# A minibinder for a Symploca Clp R domain

The target is a Clp R domain-containing protein from an unclassified Symploca.

Target sequence: MFELFTEEAVEVVILAREESRDLDYYVVSPELLLLGLIRQGKGCVAKVFASQGINLESARFEVKYISRSSKLYNQETPFTPNAKKALMLSLQEADKRGEKFITAKHILLALIRQKDKKVISVLKNLGIEPEKLLTQLLQTDHSSNS

Starting design: DDDDEEELERLFAAAFLSSVRALLAEVRRRRERASPEEREELEREERFLRRALRIALDLFPDWRPEQ

Folding the sequences together gives this model.
Amino acid sequence: MFELFTEEAVEVVILAREESRDLDYYVVSPELLLLGLIRQGKGCVAKVFASQGINLESARFEVKYISRSSKLYNQETPFTPNAKKALMLSLQEADKRGEKFITAKHILLALIRQKDKKVISVLKNLGIEPEKLLTQLLQTDHSSNS
Amino acid sequence: DDDDEEELERLFAAAFLSSVRALLAEVRRRRERASPEEREELEREERFLRRALRIALDLFPDWRPEQ
Repeated sequence: MFELFTEEAVEVVILAREESRDLDYYVVSPELLLLGLIRQGKGCVAKVFASQGINLESARFEVKYISRSSKLYNQETPFTPNAKKALMLSLQEADKRGEKFITAKHILLALIRQKDKKVISVLKNLGIEPEKLLTQLLQTDHSSNS
Repeated sequence: DDDDEEELERLFAAAFLSSVRALLAEVRRRRERASPEEREELEREERFLRRALRIALDLFPDWRPEQ
């Protein structure tokens, strides 16, 4: 069966690209995928972020602070290899759970499990332990808002 | 190993692009039956998905659905 992305998961990817352009990055890296997840603001992922006190403006500040934006304009705003790996791992997260839809939850699971140094730094700077976030996310059931 | 990564990337691209197209088709069907109030929200969703489709095609330029 061909796996499909939910609308929320599509939004995460598109919003990550918009965040990259808004912050003058012009590449989509894993920390921009994190911003896309926060900005998307729906479903169980949003509930977990809210319970941890994560908000978009603070996350944007931390991403900009730890990652010098590129001065080289790139209209295409391509995904970095690590961002592509995170997205491909989200397919594996869905497959491991026997789920036909790739959701924002799967993207976040993949992103945390990848342990990208900039993603981890942003979370820690926001006062969030990545392992606690992961545990809380895994406690959401498959029947919750996907 | 490089062949596995290319195949996984190709699978991701196919899944993502197919998903955007399916979502866009569904929004268009709902828009046709929508009340005037619902139509405005569906128009915004359609514009978003059209942008998503363009971005998806730019990200995976060699992907093409089988006809």

All structures and binding effects described here are computed predictions, and none has been measured.

## Along the binder's first helix

In round 1, the mutation E26->R is predicted to be tolerated, with no real change in binding. Neither side chain keeps a steady contact with the target from this spot in helix 1, which probably explains why reversing the charge matters so little. A few contacts shift elsewhere, with the binder's I55 reaching the target's F79 and its L59 reaching the target's K84, but they bring no net benefit. The starting sequence remains the working design.

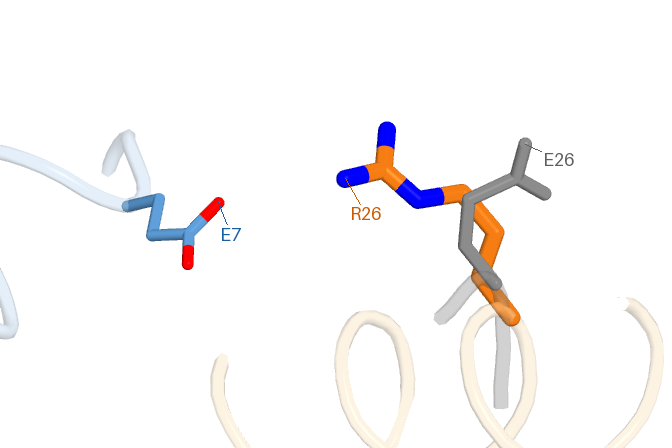
E26->R near the target's E7, with the old side chain in gray, the new one in orange and target residues in blue. These views use one predicted model apiece and draw its polar contacts as dashes; a bond that most other predictions lack is treated as absent in the text.

Round 2 tries S19->M, which is predicted to be severely damaging. The helix 1 serine lies against the target's F5 and hydrogen-bonds to its backbone. Methionine is longer and has no hydroxyl, and the variant cannot be placed on the target with confidence. Crowding and loss of the hydrogen bond are both plausible causes, so serine stays.

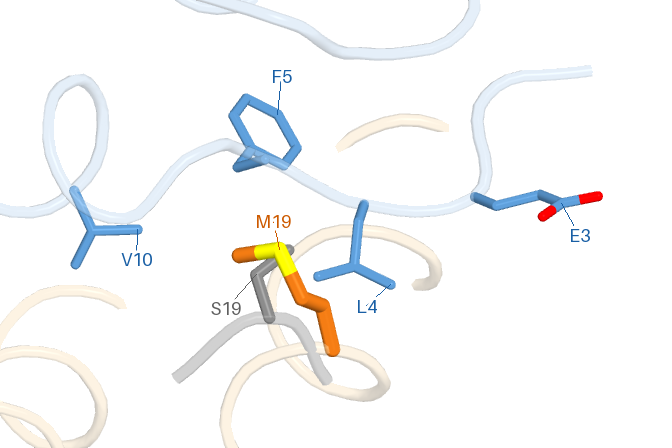
S19->M with the target's E3, L4, F5 and V10.

The more conservative S19->T, in round 3, is predicted to diminish binding. Threonine preserves both the hydrogen bond and the packing with the target's F5, so these contacts do not account for the decline. Its extra methyl group may be awkward so close to the target's backbone, and β-branched residues are also less comfortable in helices. The mutation is dropped.

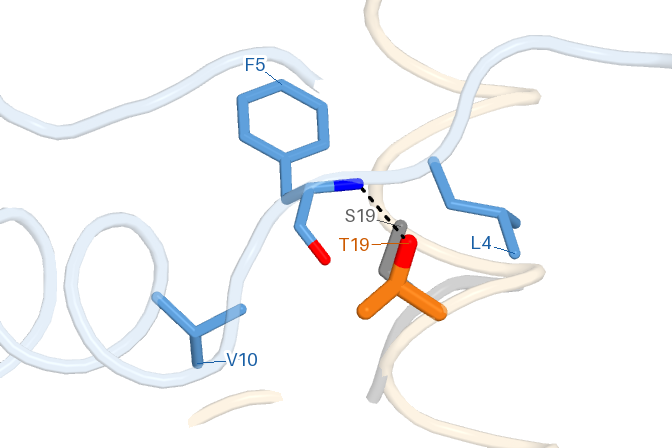
S19->T with the target's L4, F5 and V10.

With F16->V in round 4, computed binding goes down sharply. The phenylalanine extends from helix 1 onto a hydrophobic patch formed by the target's F5, V10 and V13. No reliable bound arrangement emerges for the valine variant. Valine is nonpolar too, but probably too short to fill the space the ring occupies, and F16 is retained.

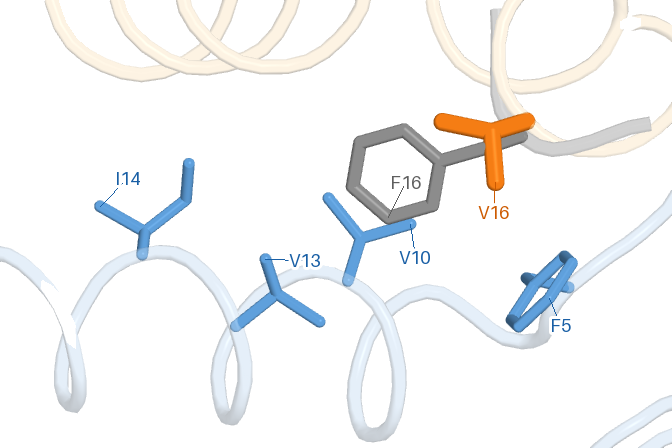
F16->V with the target's F5, V10, V13 and I14.

Round 5 brings F12->M, and it is expected to enhance affinity. One helical turn before the binder's F16, the original ring rests on the target's F5, L87 and L91. Methionine keeps L87 and trades the other partners for the target's M88. A flexible nonpolar chain may follow this surface better than a rigid ring. In helix 2, the binder's R51 also gains packing with the target's E18, and its L59 with the target's P78. M12 enters the working design.

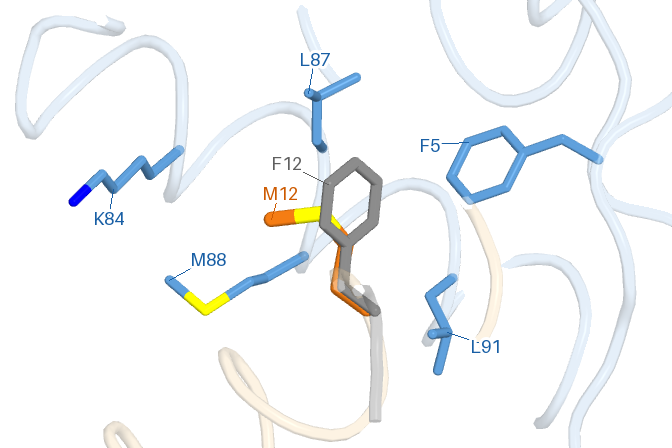
F12->M with the target's F5, K84, L87, M88 and L91.

## Acidic flanks and the early turns of helix 1

E45->D, the mutation of round 6, is predicted to be harmful. The helix 2 glutamate sits near the target's E7, another negative charge, and the shorter aspartate withdraws from steady contact. Separating like charges would ordinarily help, so that change does not explain the result. Aspartate's weaker preference for helices may contribute, as may the lost packing between the binder's R51 and the target's E18. E45 is kept.

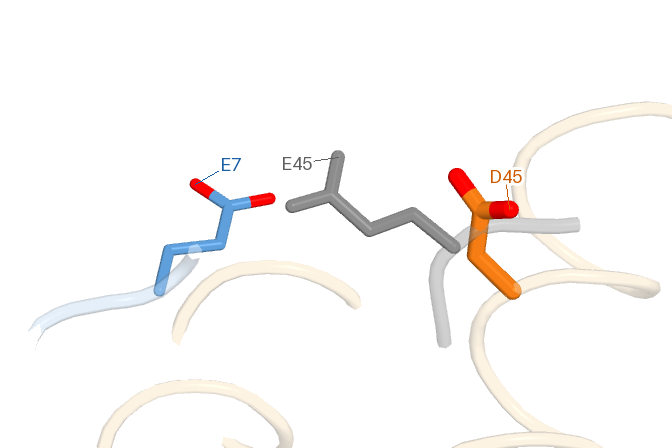
E45->D with the target's E7.

In round 7, A15->P is predicted to diminish binding drastically. The alanine touches the target's F5 from within helix 1, and with proline the modelled placement of the binder becomes uncertain. Proline lacks the amide hydrogen needed for helical hydrogen bonding, so it probably distorts the segment carrying the binder's M12, F16 and S19. The working design is unchanged.

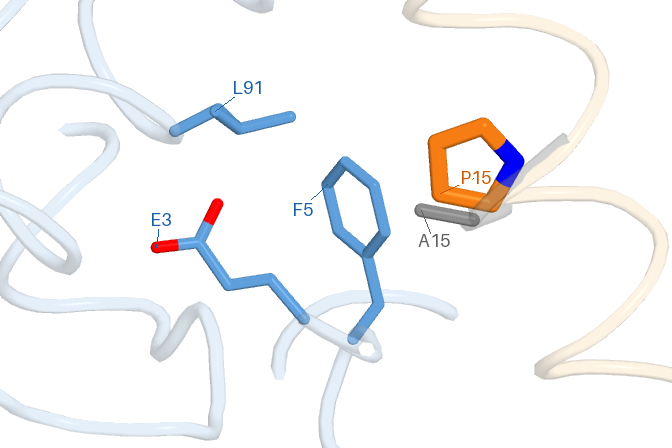
A15->P with the target's E3, F5 and L91.

Computed binding goes down with L8->N in round 8. Near the start of helix 1, leucine leans on the target's M88 and Q92, whereas asparagine reaches only M88. The binder's neighboring E9 also loses its packing with that methionine. A short polar amide is likely a poorer cover for this surface than leucine's hydrocarbon branches, and it is not adopted.

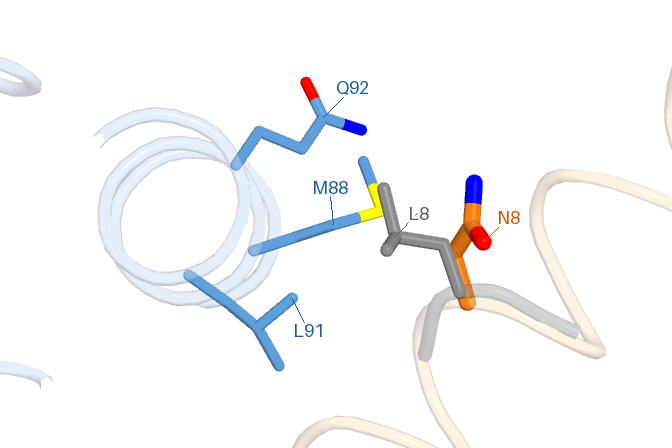
L8->N with the target's M88, L91 and Q92.

Round 9 tests A15->T, which is predicted to be advantageous. Like alanine, threonine packs against the target's F5, and the binder's M12 now also meets the target's K84. The contacts give only a partial explanation, but a little added bulk may improve the fit while preserving the backbone hydrogen bonding that proline would interrupt. The working design now carries M12 and T15.

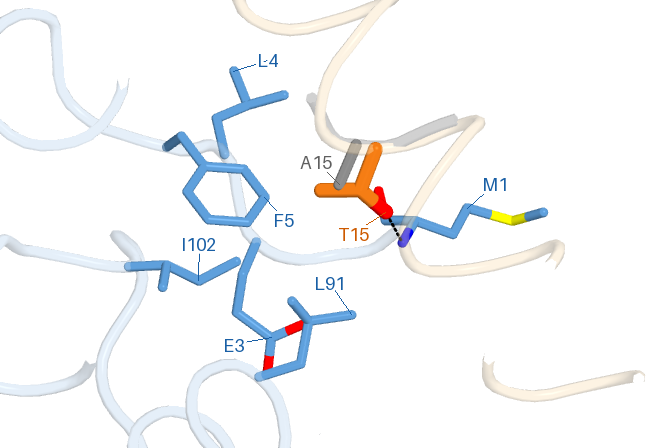
A15->T with the target's M1, E3, L4, F5, L91 and I102.

E5->Q in round 10 is expected to reduce affinity. The binder's glutamate, early in helix 1, only grazes the target's K85 and M88. Glutamine keeps the faint touch on M88 alone, and the binder's L8 slips away from the target's Q92. Since the side chains are similar in size, lost attraction to the positively charged lysine is a reasonable explanation. The glutamate stays.

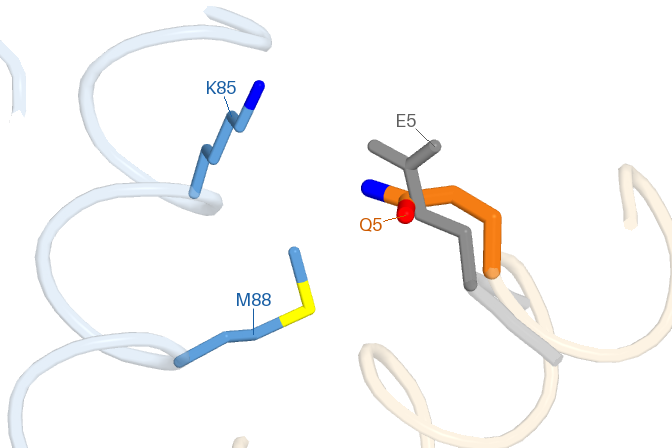
E5->Q with the target's K85 and M88.

## Helix 2 and the edges of the interface

For round 11 the mutation is R51->K, and it is predicted to boost binding. The helix 2 arginine forms a salt bridge with the target's E18 but also lies close to the target's positive R17. Lysine keeps the bridge, avoids that like-charge encounter and packs against the target's I14.

The surrounding contacts rearrange as well. The binder's F48 gains the target's L15 and its I55 gains the target's V13 and F79, while the binder's L59 and F60 lose packing with the target's P78 and F79, respectively. Lysine's smaller charged tip may let helix 2 settle more favorably. K51 joins M12 and T15 in the working design.

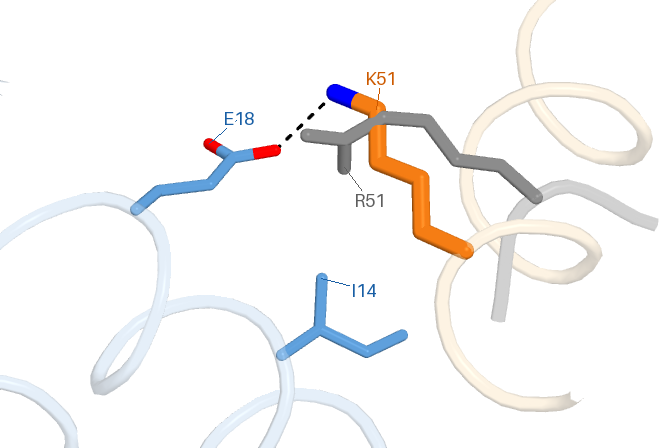
R51->K with the target's I14 and E18.

Round 12 returns to helix 1 with L8->F, predicted to be highly damaging. Where leucine fits against the target's M88 and Q92, the larger ring merely brushes M88. Packing is also lost between the binder's L11 and the target's L91, and helix 2 gives up its new contacts from F48 and K51. Hydrophobicity alone seems insufficient here, as a ring of the wrong shape may unsettle both helices. Leucine is retained.

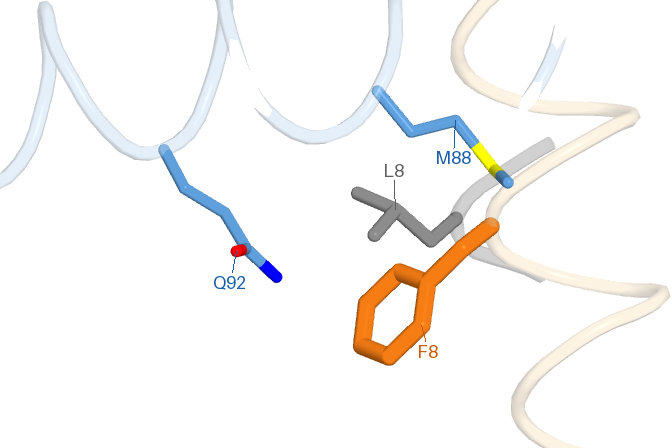
L8->F with the target's M88 and Q92.

R54->Q is predicted to be harmless in round 13, leaving binding about level. Both side chains make only glancing contact with the target's R17 from helix 2. Removing a positive charge near another might seem useful, but the two are probably too loosely associated for it to matter. The working design keeps R54.

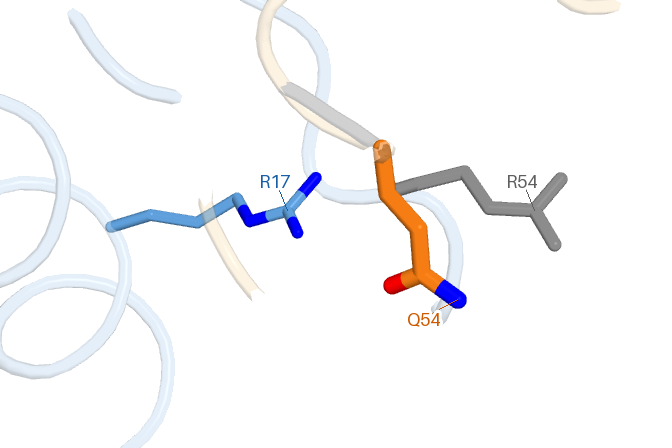
R54->Q with the target's R17.

In round 14, P65->K leaves computed binding essentially unchanged. The proline, in the binder's C-terminal loop, just skims the target's E76. Lysine could in principle pair with that glutamate, yet it makes no lasting contact, perhaps because a mobile tail does not hold it in place. The mutation is not carried forward.

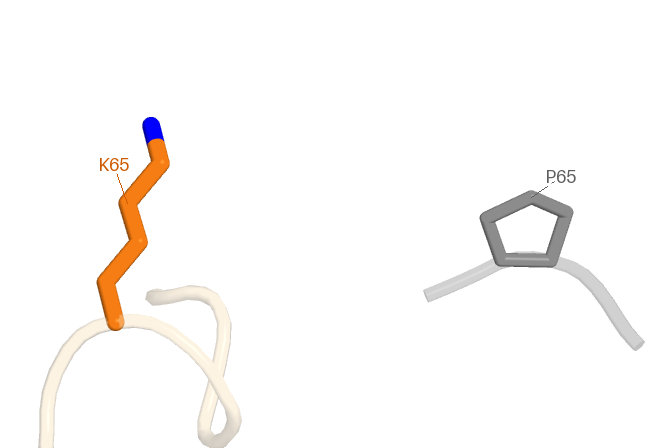
P65->K, with the old binder laid onto the new pose and no target residue close enough to be drawn.

Round 15 introduces L8->R, which is predicted to be harmful. Arginine only grazes the target's M88 and Q92, both of which leucine packs against, and the binder's L11 again loses the target's L91. A new contact between the binder's W63 and the target's E76 does not compensate. Together with asparagine and phenylalanine, this suggests that the site prefers a medium-sized aliphatic side chain. L8 stays.

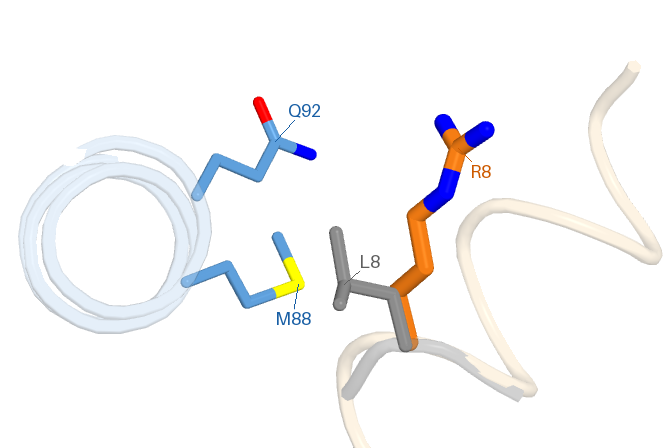
L8->R with the target's M88 and Q92.

## The surface around the target's F5 and V13

F16->Y, in round 16, is expected to reduce affinity greatly. Tyrosine adds only a hydroxyl to the ring that sits on the target's F5, V10 and V13, yet no trustworthy complex is obtained. That polar group may be forced into a snug, nonpolar space without a hydrogen-bond partner. Given the valine result, the site appears selective for both size and polarity, and phenylalanine remains.

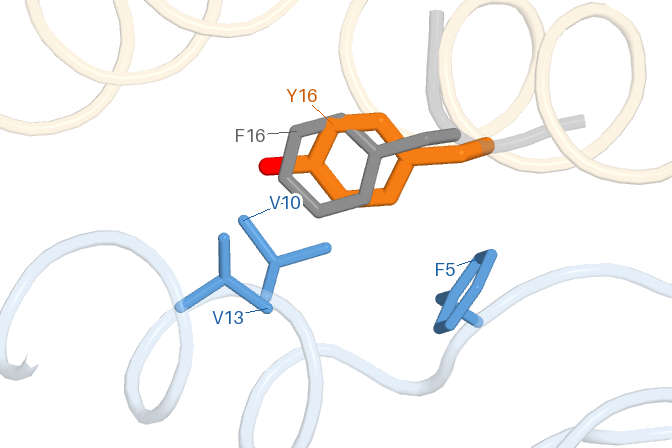
F16->Y laid onto the earlier design's pose, with the target's F5, V10 and V13.

In round 17, I55->V is predicted to be tolerated, with neither a clear gain nor a clear loss. The helix 2 isoleucine contacts the target's V13, I14, R17 and F79. Valine, one carbon smaller, lets go of V13, and the binder's F48 loses the target's L15. The remaining packing apparently suffices, but the working design keeps isoleucine.

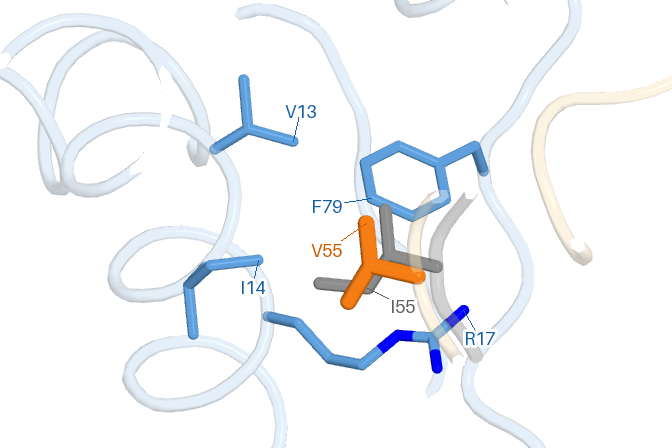
I55->V with the target's V13, I14, R17 and F79.

With S19->R in round 18, computed binding goes down steeply. Arginine retains serine's interactions with the target's F5, packs against the target's E3 and V10, and adds a salt bridge and a backbone hydrogen bond to that E3. Meanwhile, the binder's M12 loses the target's K84 and its L23 loses the target's V10. The richer local contacts do not explain the outcome. Since methionine and threonine also fare worse than serine, extra bulk here probably disturbs the seating of helix 1. S19 is kept.

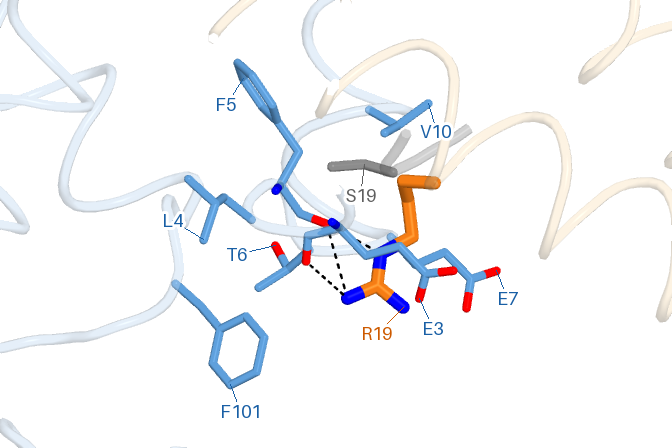
S19->R with the target's E3, L4, F5, T6, E7, V10 and F101.

## The assembled interface

The best design combines F12->M, A15->T and R51->K. It is predicted to bind far better than the starting design, and its interface is modelled with confidence.

Final design: DDDDEEELERLMAATFLSSVRALLAEVRRRRERASPEEREELEREERFLRKALRIALDLFPDWRPEQ

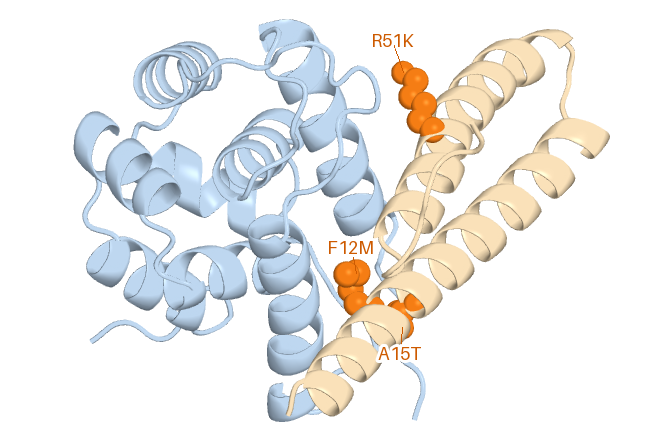
The whole final complex, with the target in pale blue, the binder in pale orange and side chains that differ from the start as orange spheres.

The predictions favor a closely fitted, largely nonpolar face on helix 1. The binder's F16 covers the target's F5, V10 and V13, flanked by a modest threonine at position 15 and a small serine at position 19 that hydrogen-bonds to the F5 backbone. Toward the target's L87, M88, L91 and Q92, the preferred residues are a flexible methionine at binder position 12 and leucine at position 8.

On helix 2, the binder's F48, A52, I55 and L59 cover the target's surface from I14 to F79, with valine also acceptable at position 55. Charged residues complete the rim. Lysine is favored over arginine at binder position 51, facing the target's E18, and the binder's E5, E9 and D58 form salt bridges with the target's K85, K84 and R17, respectively. Binder positions 26, 54 and 65 appear indifferent to the substitutions tried.

The predictions argue against enlarging the binder's S19, shrinking F16 or adding a hydroxyl to it, placing proline at position 15, and putting a polar or aromatic residue at position 8. They also disfavor neutralizing the binder's E5 or shortening its E45. Across this surface, they favor side chains that fit the available space over those that simply add contacts.